Target, a transcriptional repressor from a Clostridiales bacterium: MNKYNTKQQELILNYLKQNHEKDLSAQMIVNYIIKKNKQCSQTTVYRQLKRLVEAGVVDKYYIDSNSVSSYYKYIKDDKCKEHIHFRCEKCGKTMHLENDDLEKIETALEKEYKVKLDPSKTVLYGQCNGCI

Starting nanobody, numbered sequentially along its chain: QVQLVESGGGLVQSGDSLRLSCTASGRTSSINMMGWYRQAPGKRRELVADIIKNDDAEYADSVKGRFTISRDNTKDTVYLQMNSLKPEDTAVYYCNALVFGIGADYWGKGTQVTVSS

The predicted pose of the binder on its target:
């Protein structure tokens, strides 16, 4: 979780969620956030977008090969691509493995057992730390 | 419209220092933010540092206190001084330039940094 300007991150996320059907440009996001908080700078908005993209919560993309303008979309939680779900058998808590951890598991399985994992069809069952 | 060229990468040993540089050419007056990203094999590209001006820079937690980003406005050049290098810093380092407003990103081709133990 980004501990800086969490209020600003929530505004950005809510805007992206409310407009998930549109291609939202960086300029549209900046304009919206500055209208909501006139003291927020363009630099702050761009840095928050970078953090959200790094966290895998927001996807940054380009519409065509001739466009250098970037667009942003909220990543729905049911689209946990390249994540494996863990479900605790005692309390029912569901968690996602981070991309780095998934990559380690995929690499080990390919190296040691010569298999490719399908994350969309794989769920890990066990007990979370609070239920051990 | 903007081209970025990185230099300064190489093979070094743990504890060594390296200085990366990135020079922009083309329509450089429109560039607002420059930065360095890195990507290790099998990992996602991650931010290392970005800079607006020399008193407005941000760092990833993993490099704070070891890396310093600086910008020479007269040469459209950004530098990354990397001290106390660790094997975990091994990656291809990419220069990035960002134009506010349209949100345009420009990327260099990258320079390899390898830190052996």
């Amino acid at each position: 979780m980004n501990k800086y300007n969490t209020k600003q991150q929530e505004l950005i996320l809510n805007y992206l969620k409310q407009n998930h059907e549109k291609d939202l440009s960086a300029q549209m996001i900046v304009n919206y956030i500055i209208k909501k908080n006139k003291q927020c700078s363009q630099t702050t908005v761009y840095r928050q977008l970078k953090r959200l993209v790094e966290a895998g919560v927001v996807d940054k993309y380009y519409i065509d090969s001739n466009s250098v303008s970037s667009y942003y979309k909220y990543i729905k939680d049911d689209k946990c691509k390249e994540h494996i779900h863990f479900r605790c058998e005692k309390c029912g808590k569901t968690m996602h493995l981070e991309n780095d951890d998934l990559e380690k598991i995929e690499t080990a399985l390919e190296k040691e057992y010569k298999v490719k994992l399908d994350p969309s069809k794989t769920v890990l069952y066990g007990q979370c730390n609070g239920c051990i | 419209q903007v081209q970025l060229v990185e230099s300064g990468g190489g093979l070094v040993q743990s504890g060594d220092s390296l200085r990366l540089s990135c020079t922009a050419s083309g329509r450089t007056s429109s560039i607002n933010m420059m930065g360095w990203y890195r990507q290790a094999p099998g990992k996602r590209r991650e931010l290392v540092a970005d800079i607006i001006k020399n008193d407005d820079a941000e760092y990833a937690d993993s490099v704070k206190g070891r890396f310093t980003i600086s910008r020479d406005n007269t040469k459209d050049t950004v530098y990354l001084q990397m001290n106390s290098l660790k094997p975990e810093d091994t990656a291809v380092y990419y220069c990035n330039a960002l134009v506010f407003g349209i949100g345009a990103d420009y990327w260099g081709k990258g320079t390899q940094v390898t830190v052996s133990s």

However plausible, all structures and binding effects here are computed predictions, not measurements.

Step 1 makes D50Q and D56E in the binder's CDR2. D50 forms salt bridges with target R47 and K50, while D56 holds R47 by a salt bridge and a backbone hydrogen bond. Predicted verdict: strongly destabilizing for binding. No reliable pose emerges. Losing the charge at position 50 is a plausible cause, though the longer E56 may contribute.

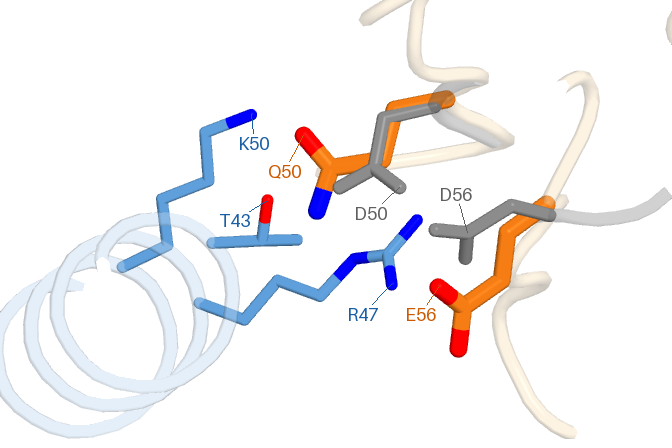
D50Q and D56E, laid onto the earlier pose near target T43, R47 and K50, with old side chains gray, new ones orange and target residues blue. Each close-up shows one of several predicted models, with close polar atoms joined by dashes; the text counts only contacts that most of the models share.

Step 2 combines D50V, A57G and, in CDR3, G101L. D50 pairs with target R47 and K50, A57 grazes R47, and the G101 backbone hydrogen-bonds to target Y46. Computed effect: highly unfavorable for binding. The binder's placement becomes uncertain. Valine cannot pair with basic side chains, but the other changes could share the blame.

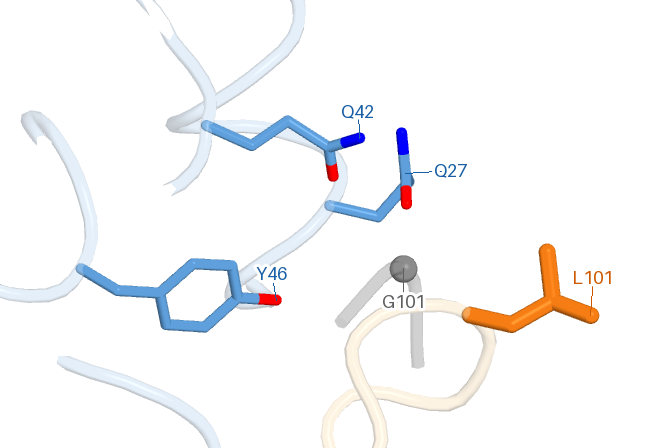
G101L, laid onto the earlier pose near target Q27, Q42 and Y46.

Step 3 tries G101K alone, replacing the glycine bonded to target Y46. Against the target, this variant is predicted to perform better than the baseline, and it is carried forward. K101 only brushes target Q27, but F100 gains a backbone hydrogen bond to Y46, G103 pairs backbone to backbone with target S70, and Y106 rests against target V68. The benefit probably comes from a resettled CDR3 more than from the lysine's own contacts.

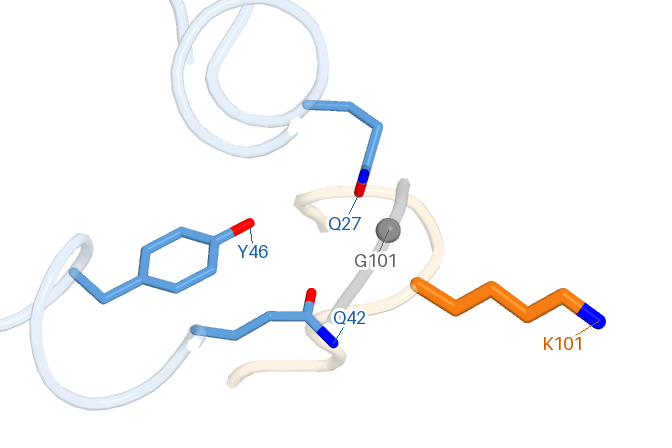
G101K with target Q27, Q42 and Y46.

Step 4 makes D50I, I51Q and V99M. D50 bridges to target R47 and K50, while I51 and V99 lightly touch target R47 and Y46, respectively. Modelled verdict: severely destabilizing for binding. There is no dependable pose to inspect. Removal of the D50 carboxylate is again a suspect, and again is not isolated.

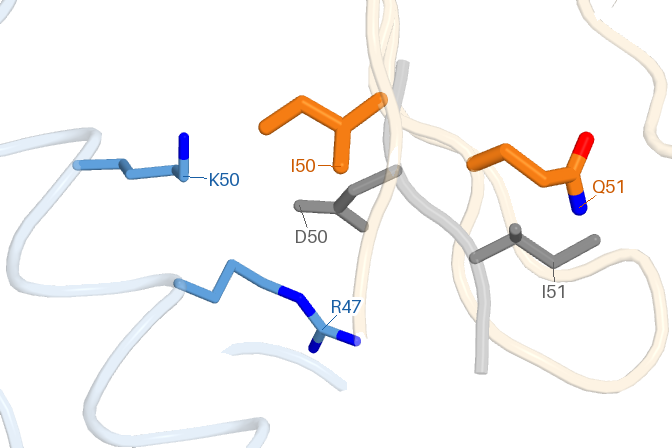
D50I and I51Q with target R47 and K50.

Step 5 pairs I52R with G103A. I52 lies against target T43, and G103 shares a backbone hydrogen bond with target S70. Predicted effect: very unfavorable for binding. No clear binding mode results. Arginine may be repelled by the basic patch near T43, or alanine may restrict a CDR3 bend that needs glycine.

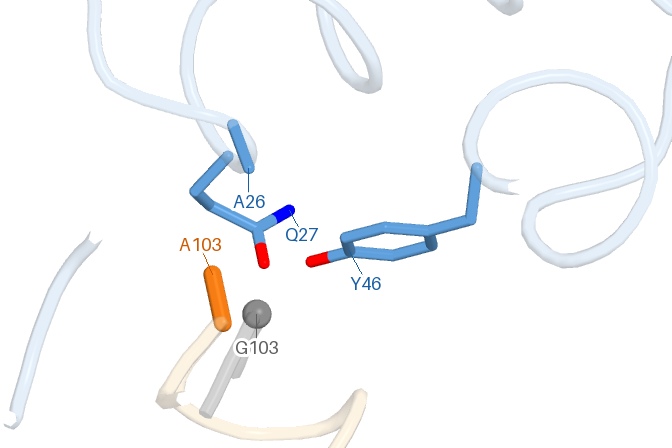
G103A with target A26, Q27 and Y46.

Step 6, A104I, enlarges a CDR3 side chain that touches target V68. The variant is expected to perform far worse than the baseline. I104 still meets V68, but the pose shifts. Binder L47 and G103 lose their hydrogen bonds to target E54 and S70, and Y106 leaves V68. The loop in its present form seems unable to accommodate the bulk.

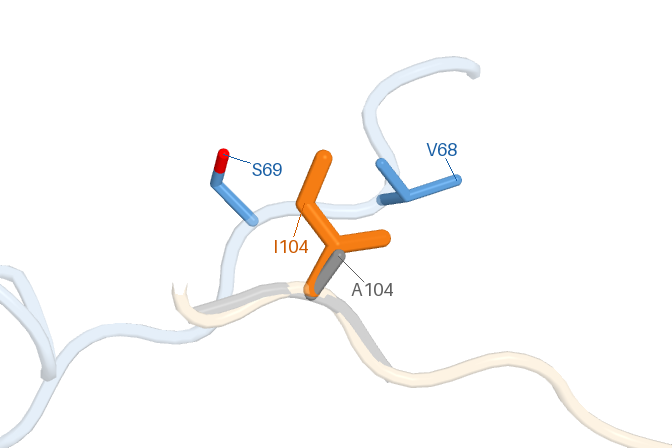
A104I with target V68 and S69.

Step 7 repeats A104I alongside I102T and D105E. I102 skims target Q27 and S69, and A104 touches target V68. D105 forms a salt bridge with target K60 and hydrogen-bonds to target Y62 and the V68 backbone. Predicted verdict: stabilizing for binding, so all three changes enter the baseline.

In a shifted pose, T102 contacts V68, hydrogen-bonds to S69 and takes over from G103 the backbone pairing with target S70. I104 covers V68 and S69, and E105 keeps the K60 bridge. G103 gains backbone bonds to target Y46 and K60, while Y106 leaves V68. The isoleucine that hurts alone is tolerated here, perhaps because its new neighbours let the loop sit differently.

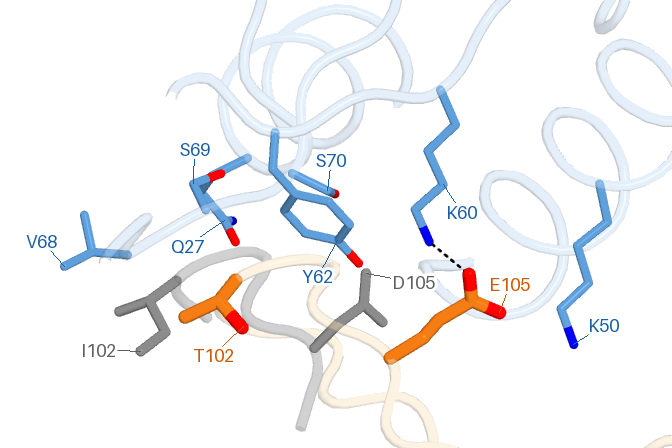
D105E and I102T with target Q27, K50, K60, Y62, V68, S69 and S70.

Step 8, G103E, replaces the glycine whose backbone now bonds to target Y46, K60 and S70. Computed effect: unfavorable for binding. E103 retains K60 and S70 and reaches target Y72, and binder Y37 gains bonds to target K50 and E54. However, the pose moves, taking L98 off Y46 and F100 off target Q42. The added polar contacts apparently do not repay the lost packing.

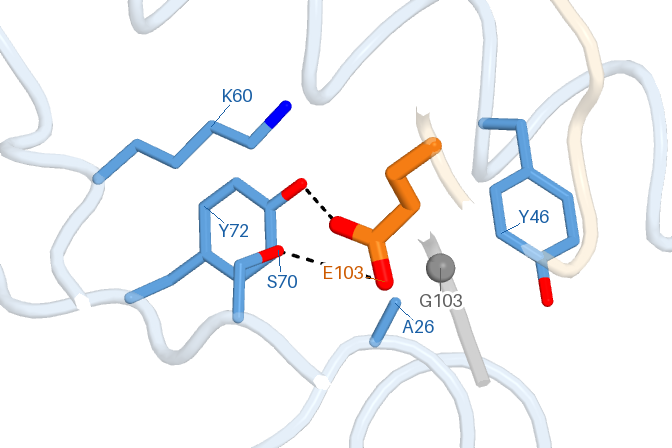
G103E with target A26, Y46, K60, S70 and Y72.

Step 9, E105V, removes the acid that lies along target K60, pairs with its charge and has a backbone hydrogen bond with target Y62. Against the target, the variant is predicted to fall far below the baseline. Its pose is unresolved. Since this change stands alone, it suggests that the salt bridge is an important anchor.

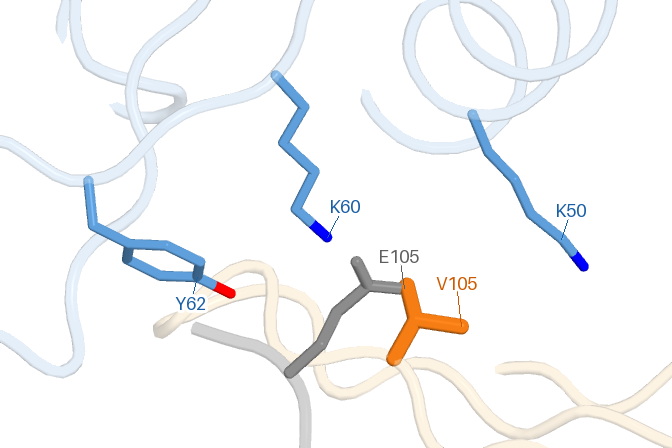
E105V with target K50, K60 and Y62.

Step 10 makes D50Y, T102D and E105R. D50 engages target R47 and K50, T102 the target loop from V68 to S70, and E105 target K60 and Y62. Modelled verdict: strongly destabilizing for binding. No trustworthy complex forms. Stripping acids from positions that face basic residues, and putting arginine opposite K60, probably spoils the charge match.

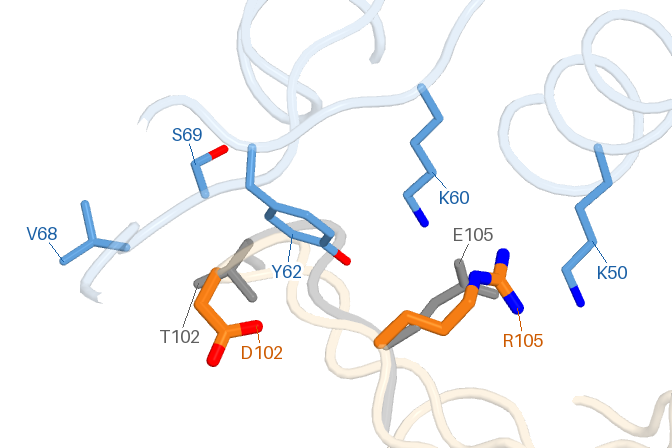
T102D and E105R, laid onto the earlier pose near target K50, K60, Y62, V68 and S69.

Step 11 is F100L. The phenylalanine sits against target Q42, T43 and Y46, with a backbone hydrogen bond to Y46. Predicted effect: highly unfavorable for binding. The binder cannot be placed with confidence. Leucine is also hydrophobic, but its shorter, branched side chain may not span this stretch of helix.

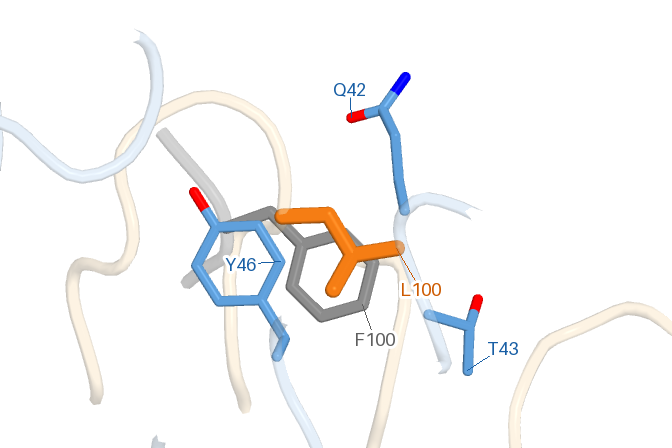
F100L with target Q42, T43 and Y46.

Step 12 makes I51E and I52A in CDR2, where I51 grazes target R47 and I52 leans on target T43. This variant is computed to perform better than the baseline and replaces it. E51 remains marginal and A52 still touches T43. Binder D55 now packs against T43 and hydrogen-bonds to it, and Y37 bonds to target K50, although losses include the D56 salt bridge to R47. Alanine may let D55 approach, and the added acid may suit this basic surface, but neither change is tested alone.

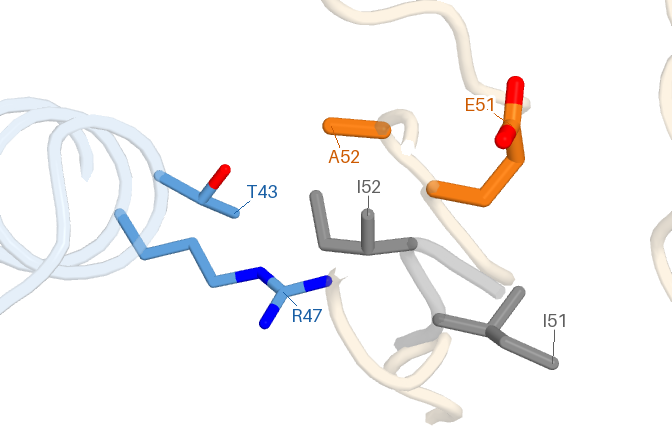
I52A and I51E with target T43 and R47.

Step 13 combines D55T, A57D and V99W. D55 hydrogen-bonds to target S41 and T43, while A57 and V99 scarcely reach target R47 and Y46. Predicted verdict: destabilizing for binding. T55 keeps T43 but loses S41, D57 and W99 stay peripheral, and binder M33 leaves target K50. These losses may outweigh the contacts E105 regains with target K60 and Y62.

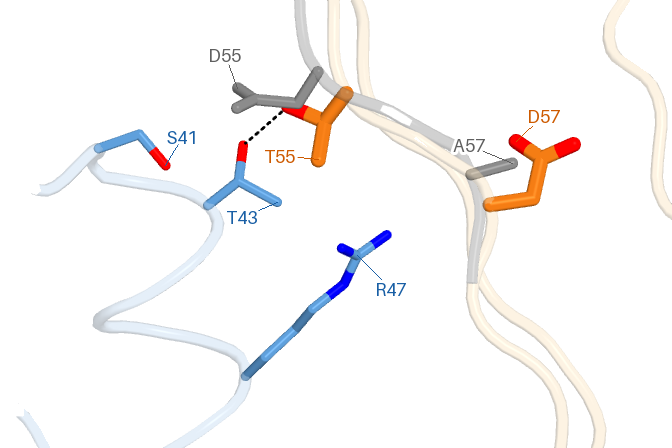
D55T and A57D with target S41, T43 and R47.

Step 14 makes D56S, E58D and F100M. D56 has a backbone bond to target R47, E58 bridges to target R47 and R51, and F100 covers target Q42, T43 and Y46. Modelled effect: unfavorable for binding. S56 keeps its bond, but the shorter D58 loses the R47 bridge. M100 preserves the packing, perhaps by reaching farther than leucine, yet drops a backbone bond to target Q27. Binder M33 and Y37 also release target K50, and any of these losses could matter.

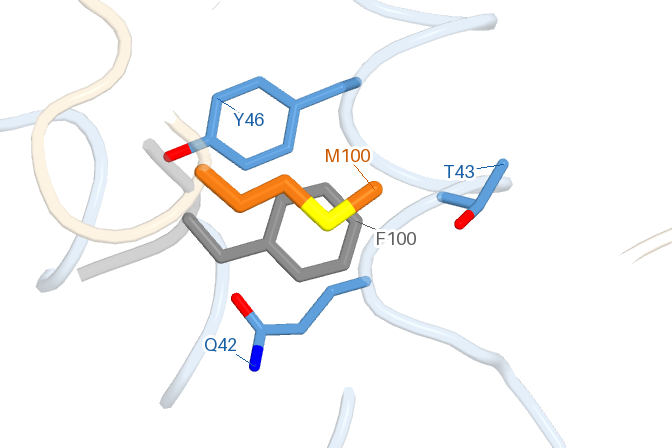
F100M with target Q42, T43 and Y46.

Step 15 makes L98F, F100D and K101S. L98 and F100 both rest on target Y46, F100 also on target Q42 and T43, and K101 brushes target Q27. The variant is predicted to perform much worse than the baseline. The pose shifts, with F98 adding target K50, D100 keeping only Y46 and S101 making glancing contacts. Binder A52 loses its packing against T43, and D55 its hydrogen bond there. A small acid likely cannot stand in for the ring, though the other changes may contribute.

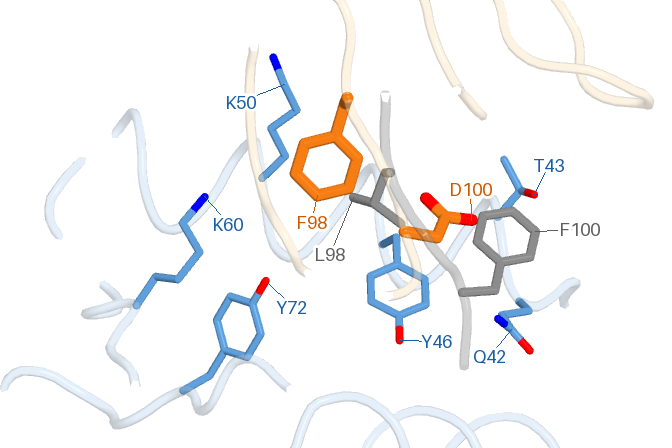
F100D and L98F with target Q42, T43, Y46, K50, K60 and Y72.

Step 16, E105Y, replaces the acid that now bridges target K50 and K60. Computed verdict: strongly destabilizing for binding. Y105 lies against K60 and hydrogen-bonds to target Y72. Binder D50 picks up K50, but M33 and N96 lose it, and T102 leaves target V68. As with valine, a neutral side chain seems a poor substitute for the charge.

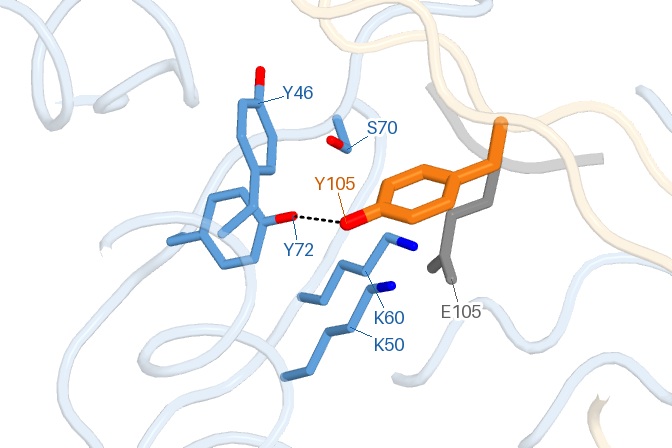
E105Y with target Y46, K50, K60, S70 and Y72.

The best design carries I51E, I52A, G101K, I102T, A104I and D105E. Its interface is confidently modelled, and it is predicted to bind far better than the start.

Final sequence: QVQLVESGGGLVQSGDSLRLSCTASGRTSSINMMGWYRQAPGKRRELVADEAKNDDAEYADSVKGRFTISRDNTKDTVYLQMNSLKPEDTAVYYCNALVFKTGIEYWGKGTQVTVSS

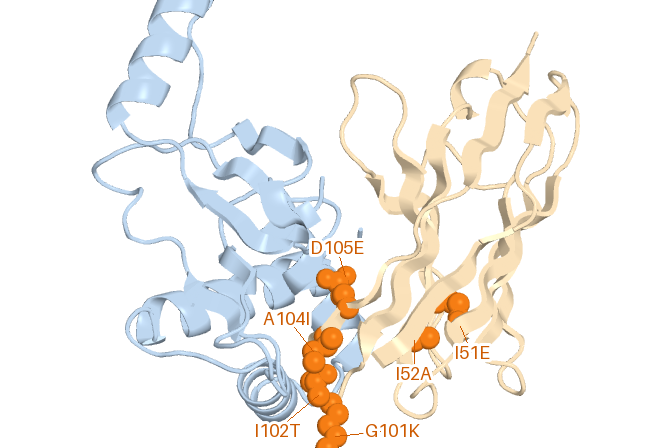
The whole final complex, with the target pale blue, the binder pale orange and side chains that differ from the start as orange spheres.

The predictions favor a binder that meets the target's basic R47, K50, R51 and K60 with acids at positions 50, 58 and 105. The evidence is cleanest for E105, since D50 and E58 change only alongside other residues. They also favor a hydrophobic centre, with F100 across target Q42, T43 and Y46, and L98 beside it on Y46.

Around that centre, the preferred design combines a small A52 with a D55 that hydrogen-bonds to target S41 and T43. It follows the target's V68 to S70 loop with a polar T102, a flexible G103 and a hydrophobic I104, and benefits from lysine over glycine at 101. The predictions argue against neutralizing the key acids, replacing the F100 ring, adding a side chain at 103, or introducing I104 without its accompanying loop changes.